The starting design is a nanobody that sits across helices and strands of an HTH arsR-type domain-containing protein.

Target: MEPLLIYKALSNETRCQILSWLKNPENHFDEKPYLEQDLNFQVGVCVGDIQLKTGLAQSVISSYLLTMKKAGLLDSDRIGKWTYYRRNEKTIREFSEYVQNEL

Starting nanobody: DVQLVESGGGLVQPGGSLRLSCAASGFPISLFSTGWFRQAPGKEREFIGSISSRGRRTFYAVSEKGRFTISRDNSKNTLYLQMNSLRPEDTAVYYCAAFLMAEEDDADYWGQGTLVTVSS

Backbone model:
């Protein structure tokens, strides 16, 4: 866990929003297409759905997702034809403990 | 320069085994979900399976599950595909791939491919 990378990643409103949406994806995204493929939000949210919800250009979202992955905040999986993103709860827990204990 | 280079392809008899490697350069593969595709002659490229960026989860297409194992070694910047119990219908060009935004039968980065021929 590298705190400076996390500070950089979280110093943007949209990147914080992406984390917030992925915390409770059922409140922000439609799970029906996932269930039809024998999946659910445990695998994460499809990158296309994230991009659509932000309304931002693909190059911007690519840069944001890479920044968040470098910080260890997100994990991704390719399942079939789609790439899914989810929170890395270990990193987030470690960061929370770091803030409480060291700052 | 992001590059993926497959190796380990060749001729193998039915029932045999083969291990493919994919060396990445120009970027750490630890930042990407990665996987393997194949394209048999006259067919569309098909997804074989993928492995998460940290290597903790793997996903496999279809009935090839159980014969193929995907792994990665992030310290060596390398992906692997172990193929067992090979059949003639496994003959194809095998591609490694890395994903960030790409969907469907596409990937953000592709290797050049390595040919696997399963024949007696």
């Amino acid at each position: 866990m590298e705190p400076l990378l996390i500070y950089k990643a979280l110093s943007n409103e949209t990147r914080c929003q992406i984390l917030s949406w992925l915390k409770n994806p059922e409140n922000h995204f439609d799970e029906k297409p996932y269930l039809e493929q024998d999946l659910n939000f445990q695998v994460g949210v499809c990158v296309g759905d994230i991009q659509l919800k932000t309304g931002l250009a693909q190059s911007v979202i690519s840069s944001y997702l890479l920044t968040m992955k470098k910080a260890g905040l997100l994990d991704s999986d390719r399942i079939g034809k789609w790439t899914y993103y989810r929170r890395n709860e270990k990193t987030i827990r470690e960061f929370s403990e770091y803030v409480q204990n060291e700052l | 320069d992001v590059q993926l280079v497959e190796s380990g392809g060749g001729l193998v008899q039915p029932g045999g085994s083969l291990r493919l490697s994919c060396a990445a350069s120009g970027f750490p593969i630890s930042l990407f979900s990665t996987g393997w595709f194949r394209q048999a002659p006259g067919k569309e490229r098909e997804f074989i399976g993928s492995i998460s960026s940290r290597g903790r989860r793997t996903f496999y297409a279809v009935s090839e599950k159980g014969r193929f194992t995907i792994s990665r070694d992030n310290s060596k910047n390398t992906l692997y595909l172990q193929m067992n119990s090979l059949r003639p219908e496994d003959t194809a060009v095998y591609y490694c791939a890395a994903f960030l935004m790409a969907e469907e039968d596409d990937a953000d980065y592709w290797g050049q491919g390595t040919l696997v021929t399963v024949s007696s």

Numbering is sequential along each chain, with no antibody scheme, and residues are the nanobody's unless marked as the target's. CDR1 and CDR2 meet target K69 and the target strand around D75 to R78, while CDR3 reaches from target R78 and W82 to the helices bearing target V47 and S62. Every structure and effect described here is predicted, and none has been measured. Each mutant is made from and compared with the baseline, the best design so far.

The first mutant combines M101L and E104G in CDR3. M101 lies against target V47, Q51, Q58, I61 and S62, and E104 against target W82. The pair is predicted to be neutral. Contacts with target Q51 and W82 go, but leucine keeps the rest and glycine retains backbone hydrogen bonds to target R78 and K81, which apparently suffices.

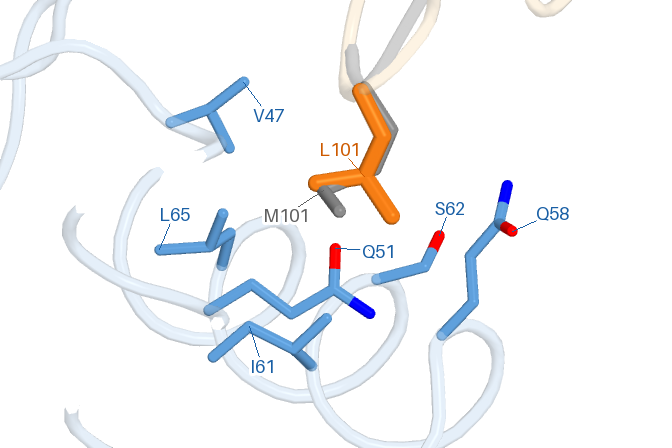
M101L beside target V47, I61 and S62, with the old side chain gray, the new one orange and target residues blue. Each close-up shows one of several predicted models, with close polar atoms joined by dashes; a bond that most other predictions lack is treated as absent in the text.

E103V replaces a glutamate resting on target V47 and W82. The modelled interface is essentially unchanged. Valine still meets the tryptophan, which may be enough here.

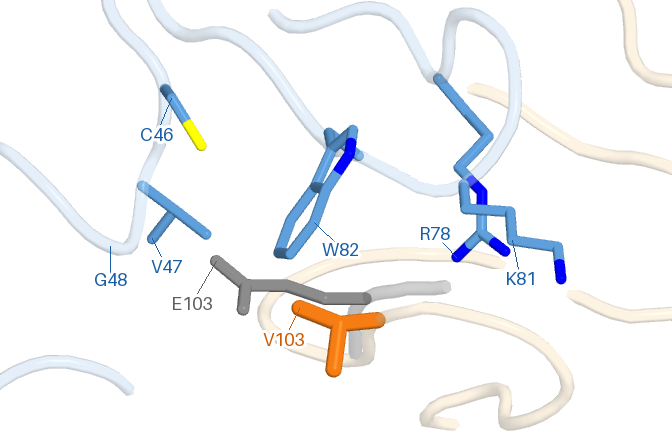
E103V with target V47, G48 and W82.

R57N removes a CDR2 positive charge near target R86, while F99W enlarges the CDR3 ring lying against target R78. Together they are predicted to be harmless. N57 grazes target D77 and W99 stays on target R78, while nearby gains and losses perhaps cancel.

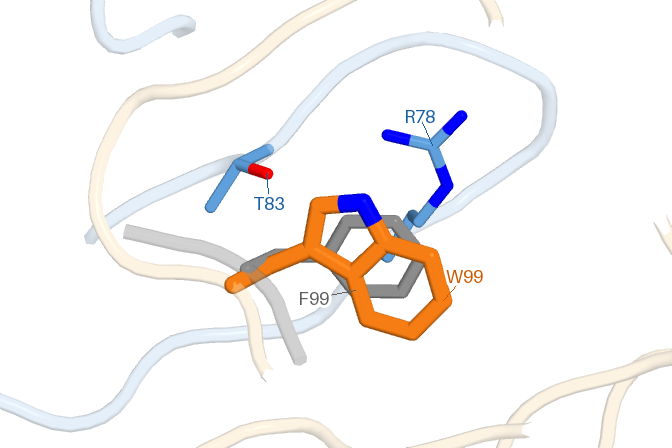
F99W with target R78 and T83.

In CDR1, S33P replaces a serine that touches target D77 and hydrogen-bonds to the backbone of target R78. The modelled interface improves greatly, and this mutant becomes the baseline. Proline lies along target S76 to R78, S53 gains a hydrogen bond to the backbone of target S76, and E104 forms a salt bridge with target K81. The ring probably both fits the strand and steadies the loop.

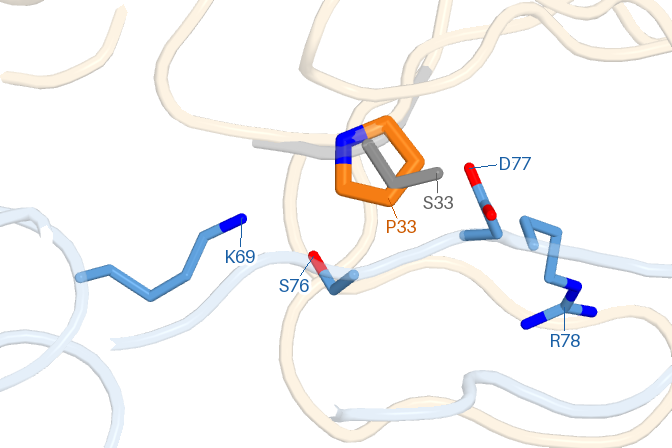
S33P with target S76, D77 and R78.

E104D shortens the acid now paired with target K81. The predicted effect is neutral. The salt bridge gives way to simple contact, but both backbone hydrogen bonds persist, suggesting that the main chain matters most here.

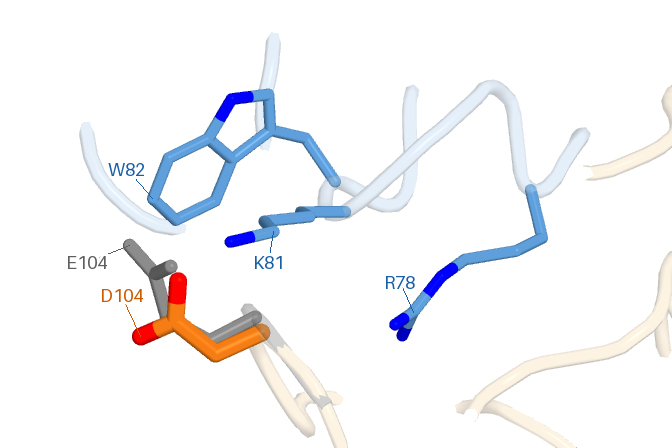
E104D with target R78, K81 and W82.

F99W returns on its own, again enlarging the ring against target R78. It is expected to hurt. Tryptophan keeps that contact, but its bulk may shift the loop. A102 loses its backbone hydrogen bond to target T83, although neutral mutants lose this too.

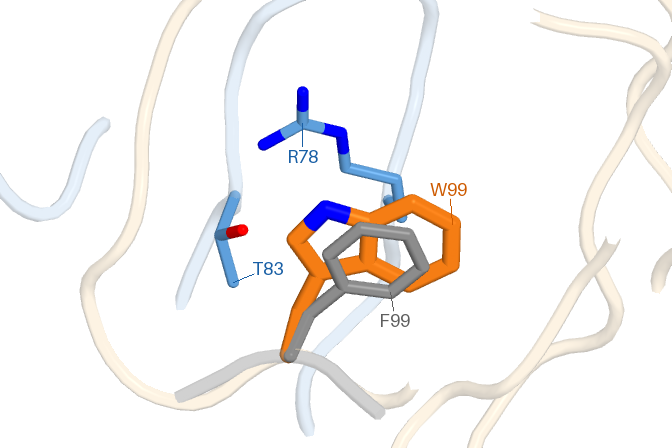
F99W beside target R78 and T83.

F99D puts an acid in place of the same ring, next to target R78. This is predicted to be strongly deleterious. No reliable binding arrangement emerges, which suggests that an opposite charge cannot replace a flat aromatic face against this arginine.

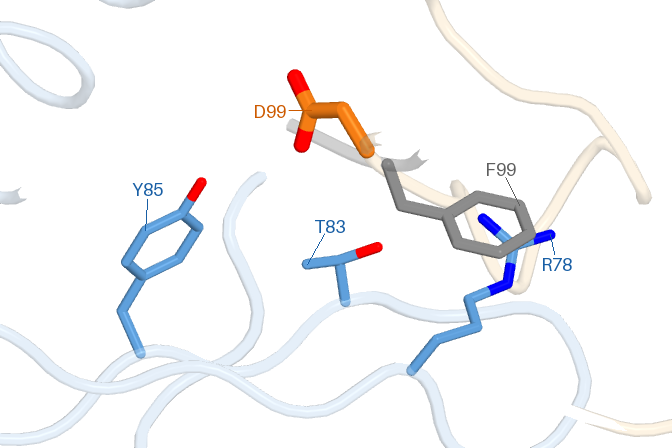
F99D, superimposed on the baseline pose, with target R78, T83 and Y85.

E103L alters a glutamate that now touches target V47 and W82 and hydrogen-bonds to the backbone of target G48. The modelled interface deteriorates. Leucine keeps only the tryptophan contact, and the neighboring E104 loses its salt bridge. The missing hydrogen bond may be responsible, since valine was tolerated in a design that lacked it.

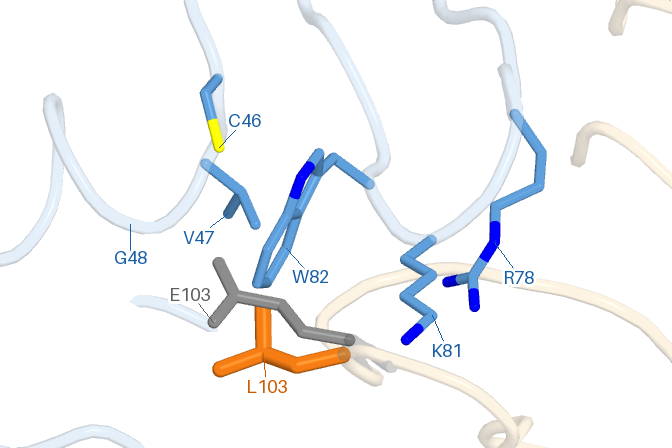
E103L with target V47, G48 and W82.

L100M changes the CDR3 leucine nestled against target S62, L65 and L66. The mutation is predicted to be harmful. Methionine keeps a backbone hydrogen bond to target Y85 but loses all three helix contacts, so leucine's branched shape probably fits better.

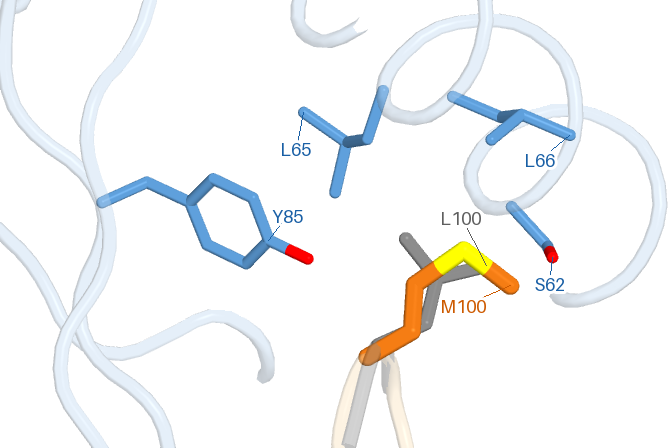
L100M with target S62, L65, L66 and Y85.

F99Y adds a hydroxyl to the ring on target R78, and M101S shrinks the side chain covering target V47, I61 and S62. The combination is expected to hurt badly. The complex can no longer be modelled with confidence, and either a poorly accommodated hydroxyl or lost hydrophobic contact could be the cause.

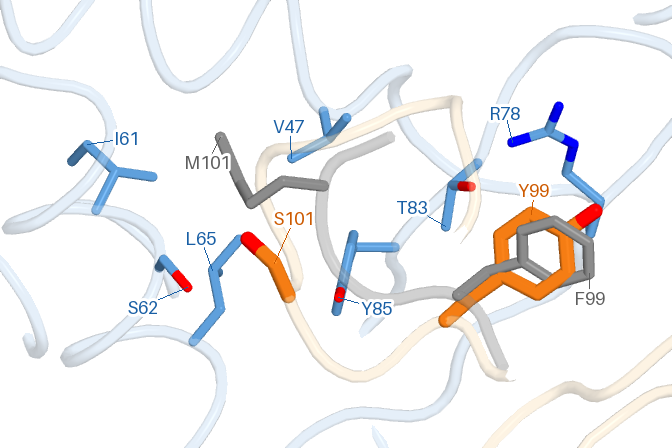
F99Y and M101S, superimposed on the baseline pose, with target V47, I61, S62 and R78.

F99L exchanges the ring against target R78 for a smaller hydrophobic side chain. The modelled interface deteriorates sharply. The nanobody's placement is again uncertain, implying that hydrophobicity alone is insufficient here.

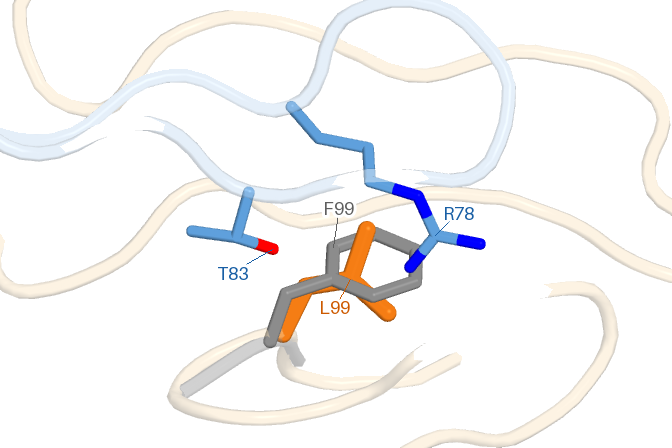
F99L with target R78 and T83.

S53Y replaces a CDR2 serine hydrogen-bonded to target K69 and S76, while M101V shortens the residue on target V47, I61 and S62. This mutant is predicted to be deleterious. Tyrosine bonds to target D75 instead, valine trades target I61 for Q58, and L100 slips off target L65. Either mutation could account for the result.

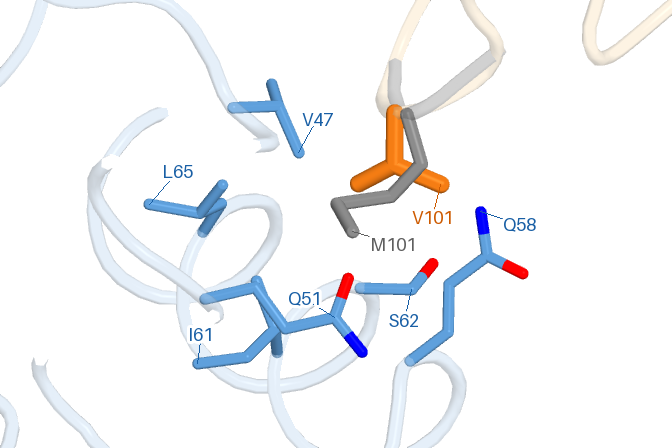
M101V with target V47, Q58, I61 and S62.

F32L trims a CDR1 residue lying on target L66, and E104D again shortens the partner of target K81. The pair is predicted to be beneficial, and both mutations enter the baseline. L32 only brushes target L66 and K69, and D104 keeps its backbone bonds without the salt bridge, so the contacts do not explain the gain. Because E104D alone is neutral, F32L or the pairing is the likely source.

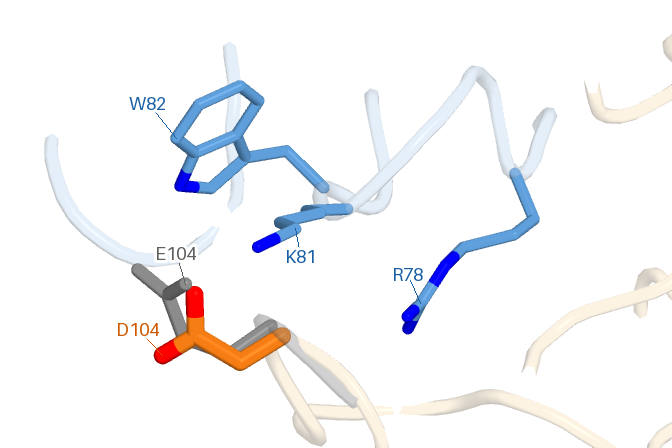
E104D beside target R78, K81 and W82.

In CDR2, R54S removes an arginine that lies against target D75 and forms a salt bridge with it. The modelled interface improves, and the mutation is carried forward. Serine makes only glancing contact with target D75 and R86. Relief of repulsion from target R86 may outweigh the lost bridge.

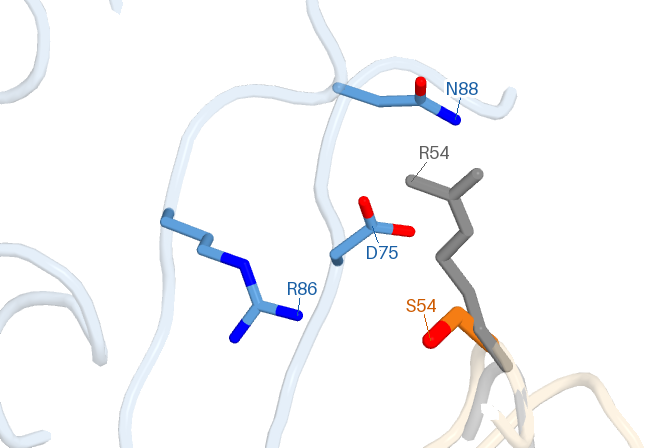
R54S with target D75, R86 and N88.

R57F replaces another CDR2 arginine, which by now forms a salt bridge with target D77. The change is predicted to be very harmful. Phenylalanine finds no lasting contact, probably because a nonpolar ring offers little to the acid. The earlier, harmless pair containing R57N had no such bridge to lose.

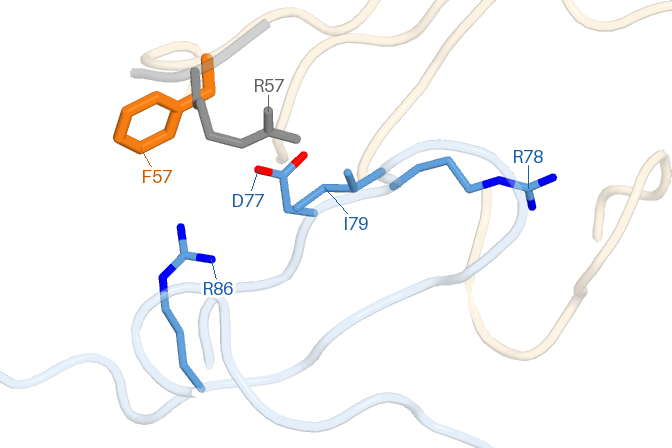
R57F with target D77, R78, I79 and R86.

L31I reshapes a CDR1 residue on target K69 and K70, and A102G strips the methyl from a residue whose backbone bonds to target R78. The modelled interface deteriorates severely. Isoleucine keeps leucine's contacts, but G102 bonds to target T83 instead, and P33 loses touch with target R78. A looser CDR3 is plausible, though neither mutation is tested alone.

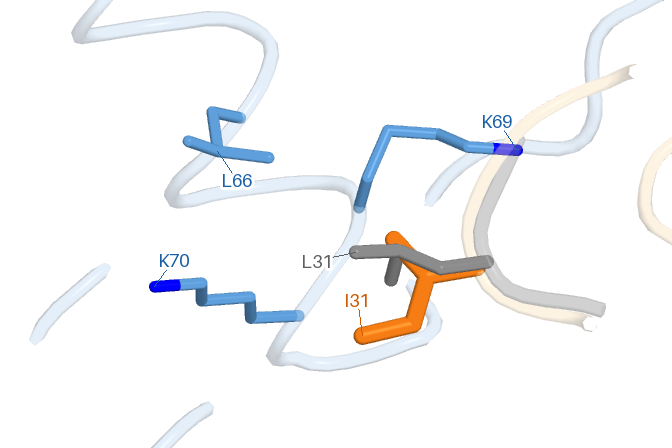
L31I with target L66, K69 and K70.

M101G deletes the side chain on target V47, I61 and S62, while E103D shortens the acid on target W82. Together they are expected to hurt. Aspartate stays on the tryptophan, whereas glycine offers only a backbone hydrogen bond to target Q58. Lost hydrophobic contact may contribute, but the two effects cannot be separated.

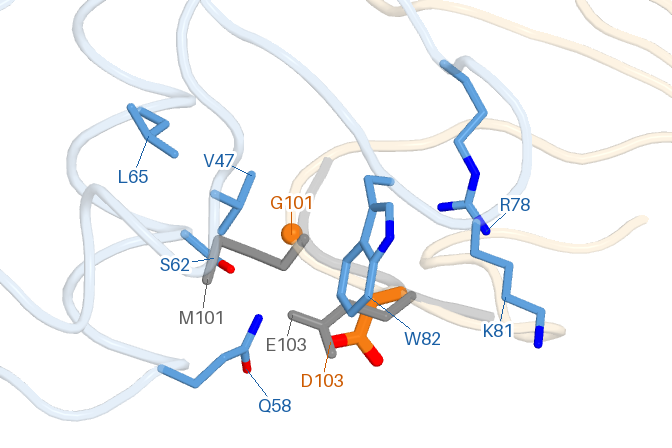
M101G and E103D with target V47, Q58, S62 and W82.

L31Q puts a polar side chain where leucine lies along target K69 and K70. Its predicted effect is deleterious. Glutamine still touches target K70 and keeps a backbone hydrogen bond to target K69, but no longer rests against that residue. Leucine probably suits the lysine's hydrocarbon stem better.

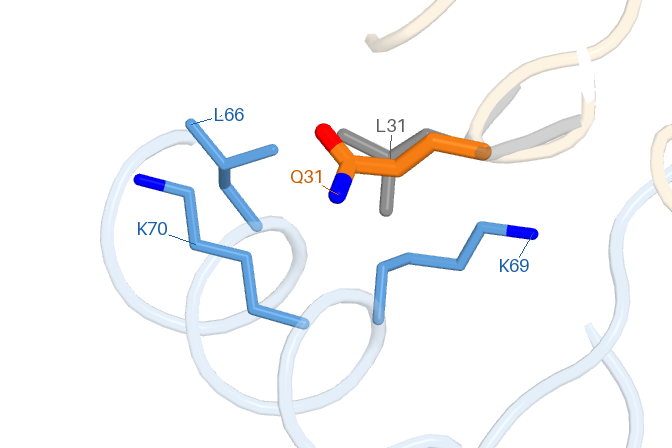
L31Q with target L66, K69 and K70.

The best design of the series carries F32L, S33P, R54S and E104D. Its interface is modelled with confidence and is predicted to be far better than that of the start.

Final nanobody: DVQLVESGGGLVQPGGSLRLSCAASGFPISLLPTGWFRQAPGKEREFIGSISSSGRRTFYAVSEKGRFTISRDNSKNTLYLQMNSLRPEDTAVYYCAAFLMAEDDDADYWGQGTLVTVSS

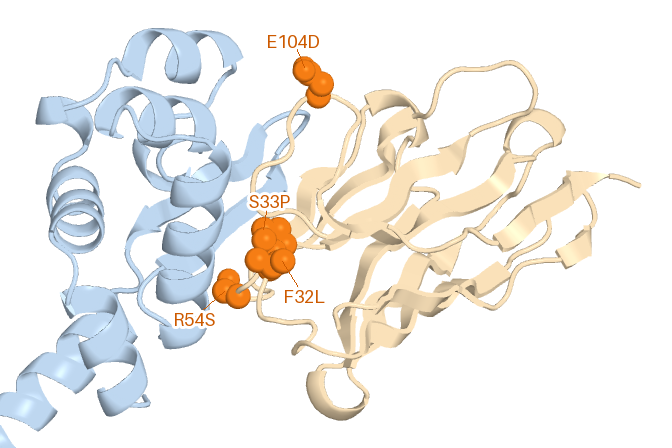
The final complex, with the target pale blue, the nanobody pale orange and the mutated side chains as orange spheres.

Against this target, the predictions favor a binder that hugs the target strand from S76 to R78, with proline at 33 and phenylalanine at 99. Along the target helices they favor hydrophobic side chains: leucine at 31 and 100, and methionine or perhaps leucine at 101. Polar support comes from S53, from R57 paired with target D77, and from the backbones of residues 102 and 104, while glutamate remains the preferred choice at 103 beside target W82. Serine is favored over arginine at 54, near target R86, and leucine suits 32, at least alongside D104.

The predictions argue against replacing F99, putting methionine at 100 or glutamine at 31, and exchanging a charged residue for a hydrophobic one where it makes a salt bridge or hydrogen bond. Small residues at 101 and glycine at 102 also look risky, although that evidence comes only from double mutants.